Scientist: Which surface does this nanobody cover? Its target is an ArnR1-like winged helix-turn-helix domain-containing protein from Bacillales.

The target sequence is: MRFIYSILREINEKSLPTAKDYGYKQREFENLIFTLEKEGYVERVLRIDTFFSLKPARLTQKGHELLESLRYFDESYPGKKGLINWLKVEKEESSYAEDIEDY

The starting binder is: QVQLQESGGGLVQAGGSLRLSCAASGTTSSIYIMGWYRQAPGKERELVAGIAKNGKTYYADSVKSRFTISRDNAKNTVYLQMNSLKPEDTAVYYCAAVEWNGVVRLYWGQGTQVTVSS

Predicted starting complex, target first:
């Protein structure tokens, strides 16, 4: 969920987030973005053969509503430089058995 | 596939209180956040309050300190306690749920009317 919040926020701010910001491989990053576009949260993602750009991309109304529903993350959001570690916190929480640290 | 059912709306005088309920059914184990939005006539739907699976909450500035969101995990139900109601709080209140199971989905209830008279 932290990736979803971050990518919607950064696209909305037109900050041009990159795969490196998240510690992802380029193809993995692009596939996550395409899933958001397929589900109707993001539109106008530029792709031509191997070229990929978020420059013309924007949130749909559905995307804005989703971003608002995720405002819980605002307090902990680190900015681009801290995203790799911020995403690790979520992975560690989800990897535990059902104890208090798993949330 | 998540279904949301709101209840508890109605007419109340300014300064009064109401409690809204939203019961979730379907694939509820994947719900990550539940919350409330409201839409007044001629306005866009706006966030009111939300509660995450881990119990953390957030509120719109306009309702902070007056409204309280809570959750009964055993019943998959969230509540919005609305105190010190103002005519400006008059709107249709919608329950919303964010589902996460590898794909993120946002679900909406049918809405419940809240009317605050002066």
């Amino acid at each position: 969920m932290r990736f979803i919040y971050s990518i919607l926020r950064e696209i909305n701010e037109k900050s041009l987030p990159t795969a490196k910001d998240y510690g992802y491989k380029q193809r993995e990053f692009e596939n996550l973005i395409f899933t958001l576009e397929k589900e109707g949260y993001v539109e106008r993602v530029l792709r031509i053969d191997t070229f990929f750009s978020l420059k013309p991309a924007r949130l749909t109304q559905k995307g804005h509503e989703l971003l608002e529903s995720l405002r819980y993350f605002d307090e902990s959001y680190p900015g681009k430089k801290g995203l790799i570690n911020w995403l690790k916190v979520e992975k560690e929480e989800s990897s535990y058995a059902e104890d208090i640290e798993d949330y | 596939q998540v279904q949301l059912q709101e209840s508890g709306g109605g007419l109340v005088q300014a300064g009064g209180s109401l409690r809204l309920s939203c019961a979730a059914s379907g694939t509820t184990s994947s719900i990550y956040i539940m919350g409330w939005y409201r839409q007044a006539p001629g306005k866009e739907r706006e966030l009111v309050a939300g509660i995450a699976k881990n119990g953390k909450t957030y509120y719109a500035d306009s309702v902070k300190s007056r409204f309280t969101i809570s959750r009964d995990n055993a019943k998959n139900t969230v509540y919005l306690q609305m105190n010190s109601l103002k005519p400006e709080d008059t709107a249709v209140y919608y329950c919303a749920a964010v589902e996460w199971n590898g794909v993120v989905r946002l679900y909406w209830g049918q809405g419940t009317q809240v009317t605050v008279s002066s």

Colleague: A largely helical surface, with target Met1, Ile4, Tyr41, Leu66, Leu70 and Tyr72 offering hydrophobic contact, alongside acidic Glu39 and Glu65. Numbering is sequential along each chain. The structures and binding effects, however plausible, are computed rather than measured. Each candidate edits the best binder so far, the template.

Scientist: What happens with Tyr32 to Trp and Asn54 to Tyr?

Colleague: Tyr32 in CDR1 rests against target Met1 and Phe73, while Asn54 in CDR2 grazes target Tyr72. The candidate is predicted to bind worse. It has no reliable placement, so crowding by the larger rings is only a guess.

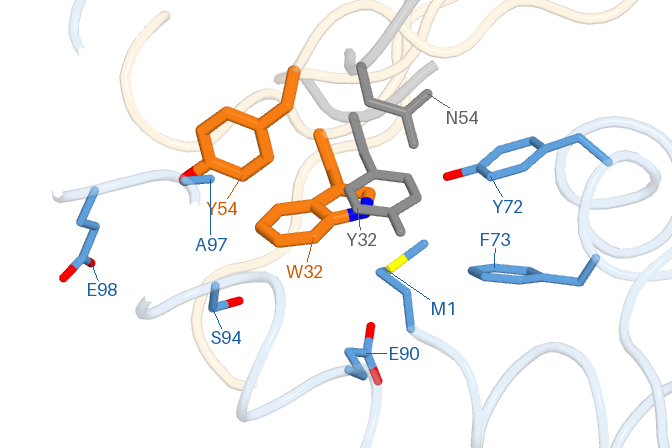
Tyr32 to Trp and Asn54 to Tyr, with old side chains gray, new ones orange, and target residues, including Met1, Tyr72 and Phe73, blue. Only one of the repeated predictions is pictured each time, with dashes for its possible hydrogen bonds; the text follows the consensus of the predictions, so the two can differ.

Scientist: And Tyr32 to Glu with Val104 to Ser?

Colleague: Tyr32 has those same partners; Val104 in CDR3 sits among target Met1, Ile4, Tyr41 and Leu66. Predicted affinity decreases sharply, with no dependable pose. Polar groups probably suit these hydrophobic patches poorly.

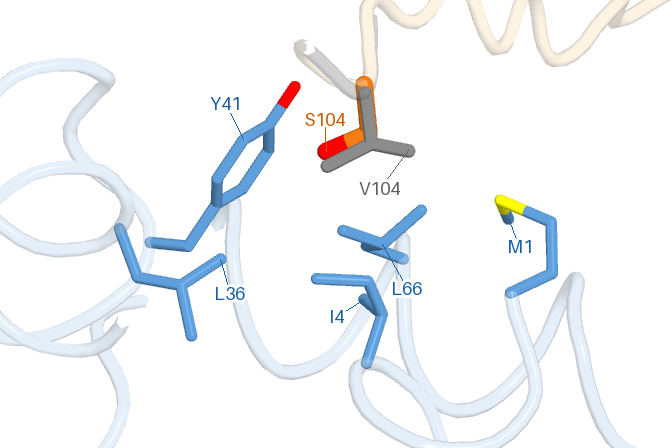
Val104 to Ser, overlaid on the template's pose, among target Ile4, Tyr41 and Leu66.

Scientist: What about Ala52 to His and Tyr58 to Phe?

Colleague: Both CDR2 residues contact target Tyr72; Tyr58 also meets target Arg71 and hydrogen-bonds to the Ser69 backbone. The pair is predicted to stabilize the complex and enters the template. Packing persists, and although Phe58 lacks that bond, binder Tyr37 gains one to target Ser69, which may compensate.

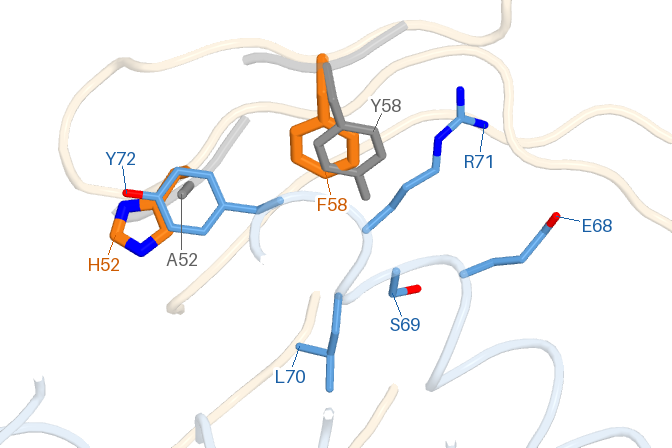
Ala52 to His and Tyr58 to Phe beside target Ser69, Arg71 and Tyr72.

Scientist: How do Ser29 to Leu, Val98 to Leu and Trp100 to Tyr fare?

Colleague: Ser29 in CDR1 has no steady partner. In CDR3, Val98 touches target Leu66, and Trp100 target Met1 and Ile4. The set is predicted to be very damaging. No trustworthy pose emerges to show why.

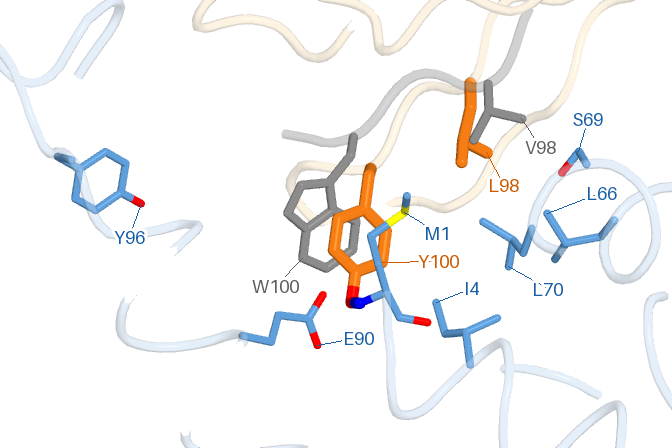
Val98 to Leu and Trp100 to Tyr near target Met1, Ile4 and Leu66.

Scientist: And Asn54 to Leu, Phe58 to Gln and Leu106 to Phe?

Colleague: Asn54 now hydrogen-bonds to target Tyr72, Phe58 lies against target Arg71 and Tyr72, and Leu106 in CDR3 against target Glu65 and Leu66. This is predicted to weaken binding greatly. Phe106 keeps its partners, Leu54 disengages, and Gln58 bonds to the target backbone at Glu68 and Tyr72, perhaps a poor exchange for aromatic packing.

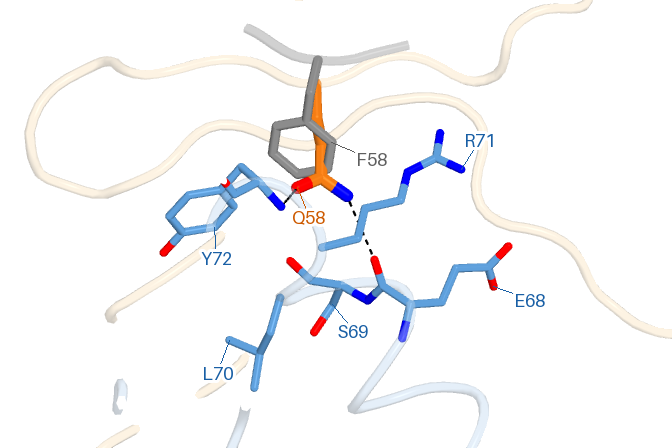
Phe58 to Gln beside target Glu68, Arg71 and Tyr72.

Scientist: What of Ile33 to Tyr with Lys56 to Tyr?

Colleague: Ile33 in CDR1 contacts target Leu70, and Lys56 in CDR2 target Tyr72. The candidate is predicted to bind far worse. The rings may be too bulky, but its placement is uncertain.

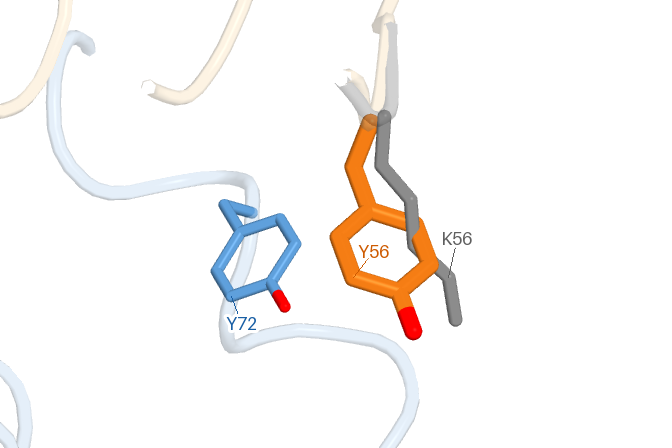
Lys56 to Tyr, overlaid on the template's pose, beside target Tyr72.

Scientist: And Tyr59 to Ile with Arg105 to Gln?

Colleague: Tyr59 in CDR2 only brushes target Arg71, as Arg105 in CDR3 does target Glu39 and Tyr41. Predicted affinity decreases steeply, without a credible pose. Such light contacts hardly explain it, though losing positive charge near Glu39 could matter.

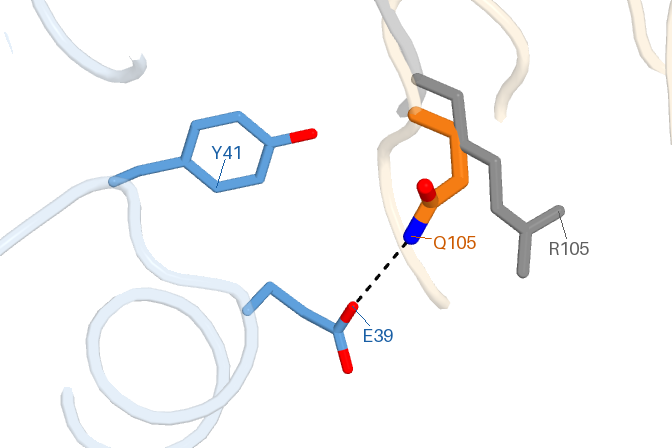
Arg105 to Gln near target Glu39 and Tyr41.

Scientist: What comes of Ile33 to Val, His52 to Pro and Val104 to Pro?

Colleague: Ile33 meets target Leu70 and His52 target Tyr72; Val104 occupies its hydrophobic patch, its backbone bonded to target Tyr41. The trio is predicted to strengthen binding and becomes the template. Val33 and Pro52 both touch Tyr72. Pro104 keeps the backbone bond and trades target Met1 for Leu36. Proline may stiffen the loops usefully, but no edit can be credited alone.

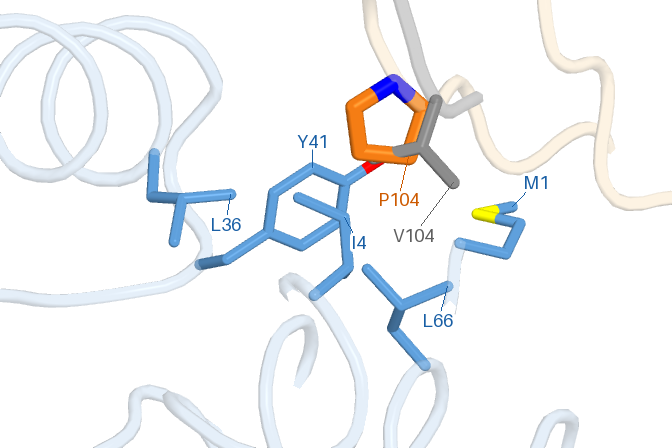
Val104 to Pro among target Met1, Ile4, Leu36, Tyr41 and Leu66.

Scientist: How about Ser29 to Leu and Lys56 to Arg?

Colleague: Ser29 remains unengaged, while Lys56 now forms a salt bridge with target Glu75. The edits are predicted to destabilize the complex severely. Neither new residue holds a contact, and binder Tyr32 leaves target Met1 and Leu70, suggesting a disturbed CDR1.

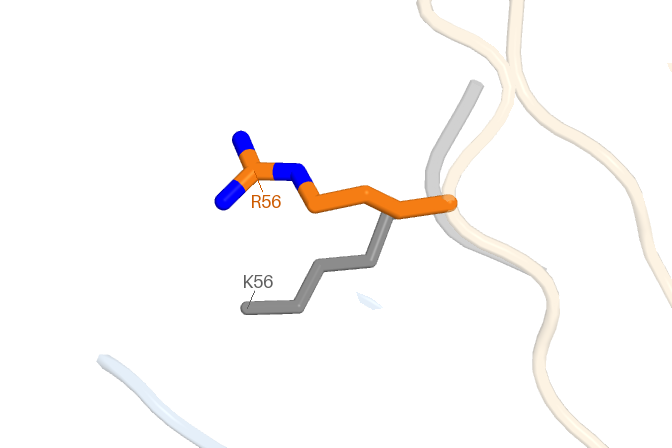
Lys56 to Arg, with the old binder overlaid on the new pose and no target residue close enough to draw.

Scientist: And Trp100 to Met with Pro104 to Gln?

Colleague: Trp100 covers target Met1 and Ile4; Pro104 nestles among target Ile4, Leu36, Tyr41 and Leu66. The candidate is predicted to bind much worse and cannot be placed confidently. Burying a polar amide there is probably costly.

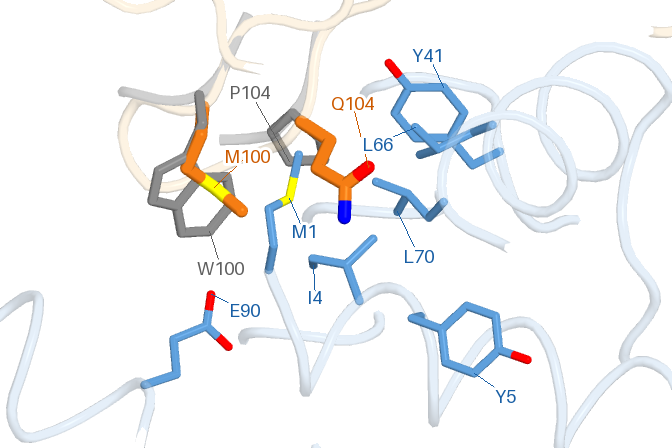
Trp100 to Met and Pro104 to Gln, overlaid on the template's pose, near target Met1, Ile4 and Tyr41.

Scientist: What about Ser29 to Leu with Leu106 to Gln?

Colleague: Ser29 has no partner; Leu106 leans on target Glu65 and bonds through its backbone to target Tyr41. This is predicted to be highly damaging. With no reliable pose, lost packing and an altered CDR1 are both possible causes.

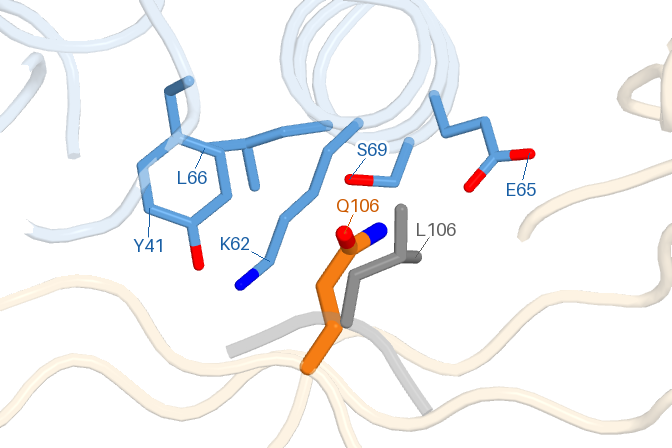
Leu106 to Gln near target Tyr41, Glu65 and Leu66.

Scientist: And Ser29 to Leu with Trp100 to Tyr?

Colleague: Of these, only Trp100 engages the target, at Met1 and Ile4. Predicted affinity decreases greatly. Tyr100 retains just Met1, and binder Tyr32 again leaves target Met1 and Leu70. That repetition points toward Leu29, without isolating it.

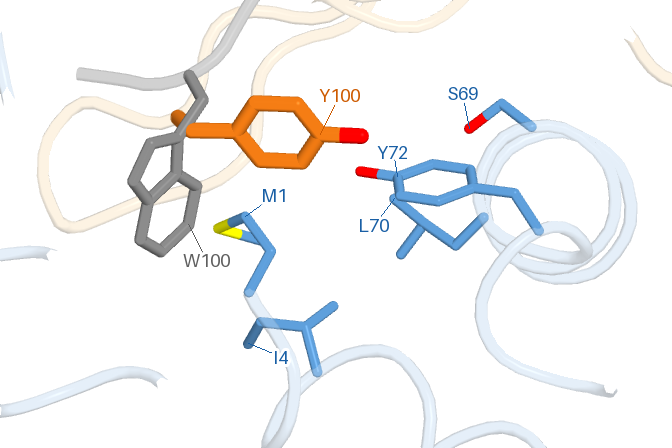
Trp100 to Tyr near target Met1 and Ile4.

Scientist: What follows from Tyr32 to Gly, Tyr59 to Lys and Trp100 to Arg?

Colleague: Tyr32 spans target Met1, Leu70 and Phe73, Tyr59's backbone bonds to target Arg71, and Trp100 covers target Met1 and Ile4. The set is predicted to weaken binding. Lys59 keeps its bond and Arg100 reaches Met1, but Gly32 scarcely makes contact and binder Pro104 loses its packing against target Tyr41. Thinner packing is a likely cause.

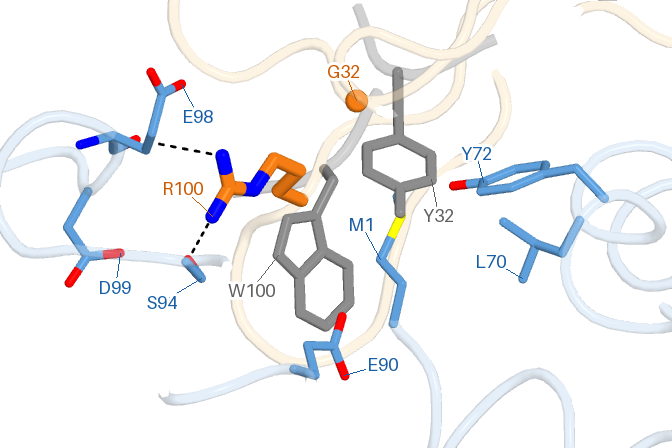
Tyr32 to Gly and Trp100 to Arg near target Met1, Leu70 and Tyr72.

Scientist: And Tyr32 to Gly, Pro52 to Leu and Phe58 to His?

Colleague: Tyr32 sits as before, Pro52 touches target Tyr72, and Phe58 target Ser69, Arg71 and Tyr72. This candidate is predicted to bind far worse. The binder shifts: Leu52 and His58 retain Tyr72, and His58 bonds to target Glu75, but framework Arg45 loses its salt bridge to target Glu65. The shift may cost more than it gains.

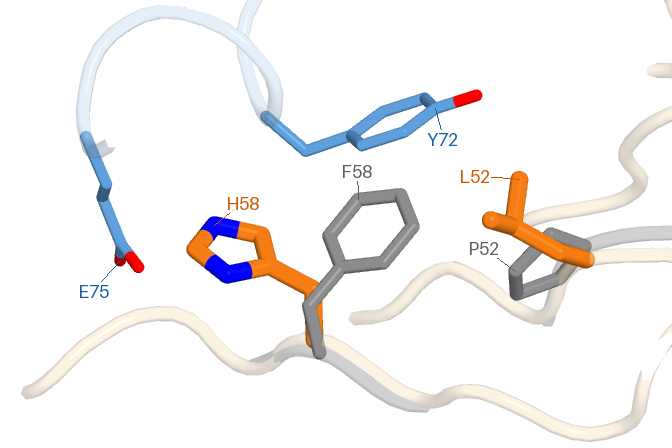
Pro52 to Leu and Phe58 to His near target Tyr72 and Glu75, with the old binder overlaid on the new pose.

Scientist: What of Tyr32 to Asn, Pro52 to Met and Pro104 to Val?

Colleague: These cover the target's Met1, Tyr72 and Leu36 regions respectively. Predicted affinity decreases markedly. Asn32 keeps only Met1, Met52 adds target Phe73, and Val104 misses Leu36. Losing the prolines' rigidity may contribute.

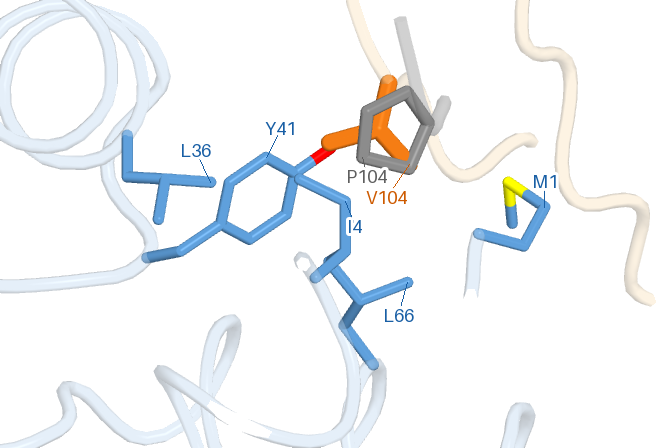
Pro104 to Val among target Ile4, Leu36, Tyr41 and Leu66.

Scientist: And Tyr32 to Asn with Pro52 to Glu?

Colleague: Again Tyr32 spans target Met1, Leu70 and Phe73, and Pro52 meets target Tyr72. The pair is predicted to destabilize the complex substantially. Met1 and Tyr72 stay in contact, but the binder moves, and framework Tyr37 loses hydrogen bonds to target Glu65 and Ser69, plausibly an important anchor.

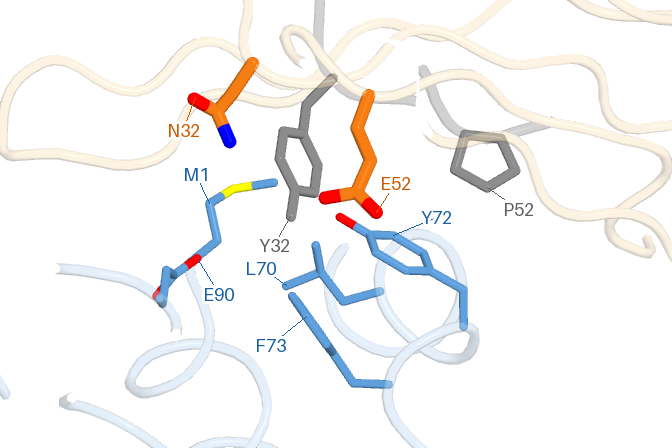
Tyr32 to Asn and Pro52 to Glu near target Met1, Tyr72 and Phe73.

Scientist: How do Lys56 to Arg and Val98 to Leu fare?

Colleague: Lys56 pairs with target Glu75, and Val98 touches target Leu66. The edits are predicted to be tolerated, with little change, so the template stays. Leu98 adds target Met1 and Leu70 while Arg56 loses the salt bridge, effects that may cancel.

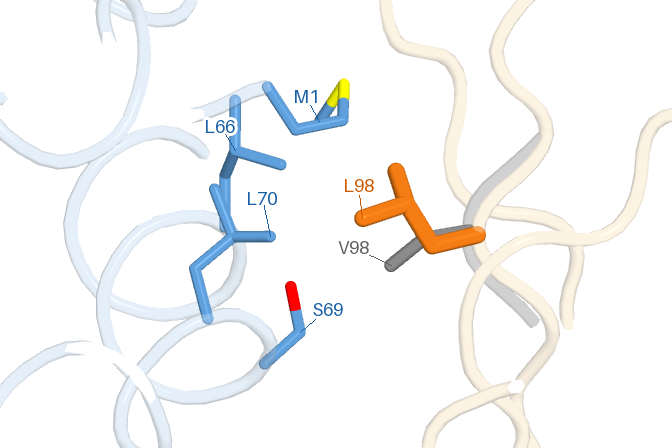
Val98 to Leu near target Met1, Leu66 and Leu70.

Scientist: And Lys56 to Tyr with Leu106 to Asn?

Colleague: Lys56 has that salt bridge, and Leu106 contacts target Tyr41 and Glu65. The candidate is predicted to bind worse. Both replacements merely skim the target, so the lost bridge, backbone bond and packing probably account for it.

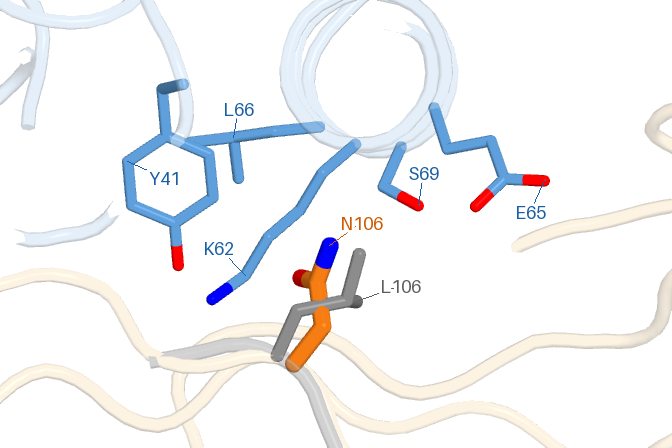
Leu106 to Asn near target Tyr41, Lys62, Glu65 and Leu66.

Scientist: What about Tyr32 to Val with Trp100 to Tyr?

Colleague: Tyr32 contacts target Met1, Leu70 and Phe73, and Trp100 target Met1 and Ile4. Predicted affinity increases, and this becomes the template. Both new residues touch only Met1, so the contacts do not explain the gain.

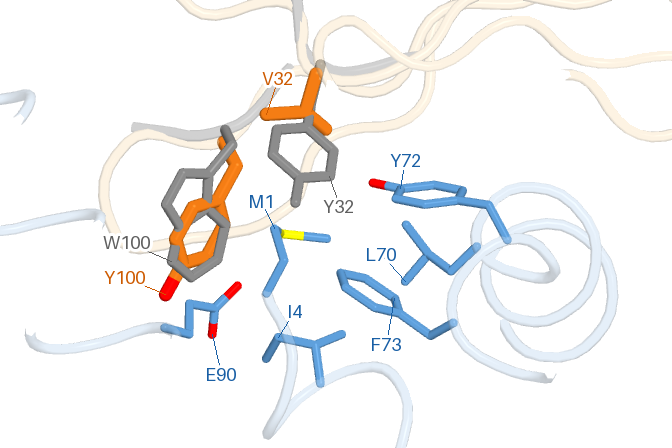
Tyr32 to Val and Trp100 to Tyr near target Met1, Ile4, Leu70 and Phe73.

Scientist: Which design is best overall?

Colleague: That one, which is predicted to bind far better than the start. It carries Val32, Val33, Pro52, Phe58, Tyr100 and Pro104.

Its sequence is: QVQLQESGGGLVQAGGSLRLSCAASGTTSSIVVMGWYRQAPGKERELVAGIPKNGKTFYADSVKSRFTISRDNAKNTVYLQMNSLKPEDTAVYYCAAVEYNGVPRLYWGQGTQVTVSS

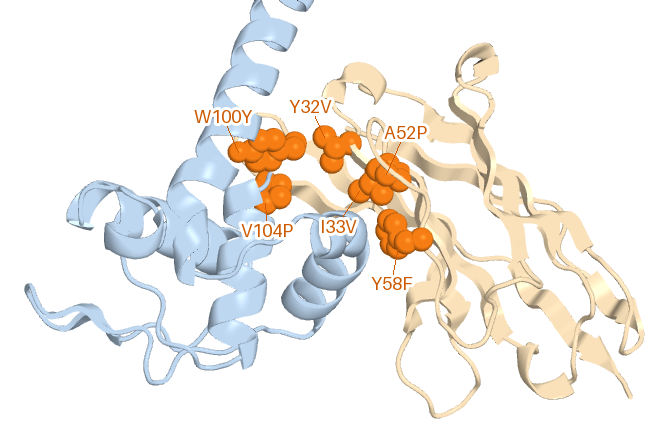
The final complex, with the target pale blue, the binder pale orange and side chains that differ from the start as orange spheres.

Scientist: So what does this target want from a binder?

Colleague: The predictions favor compact nonpolar residues: binder Pro104 among target Ile4, Leu36, Tyr41 and Leu66, and binder Val33 and Pro52, with aromatic Phe58, around target Tyr72. Binder Val32 and Tyr100 cover target Met1. Polar anchors complete the interface, with binder Tyr37 bonding to target Glu65 and Ser69, binder Arg45 and Arg105 pairing with target Glu65 and Glu39, and the binder's backbone at 104 and 106 bonding to target Tyr41.

They disfavor polar side chains at binder positions 58, 104 and 106, leucine at 29, and glycine, asparagine or glutamate at 32. Since the edits always come in combinations, each single-position preference remains an inference.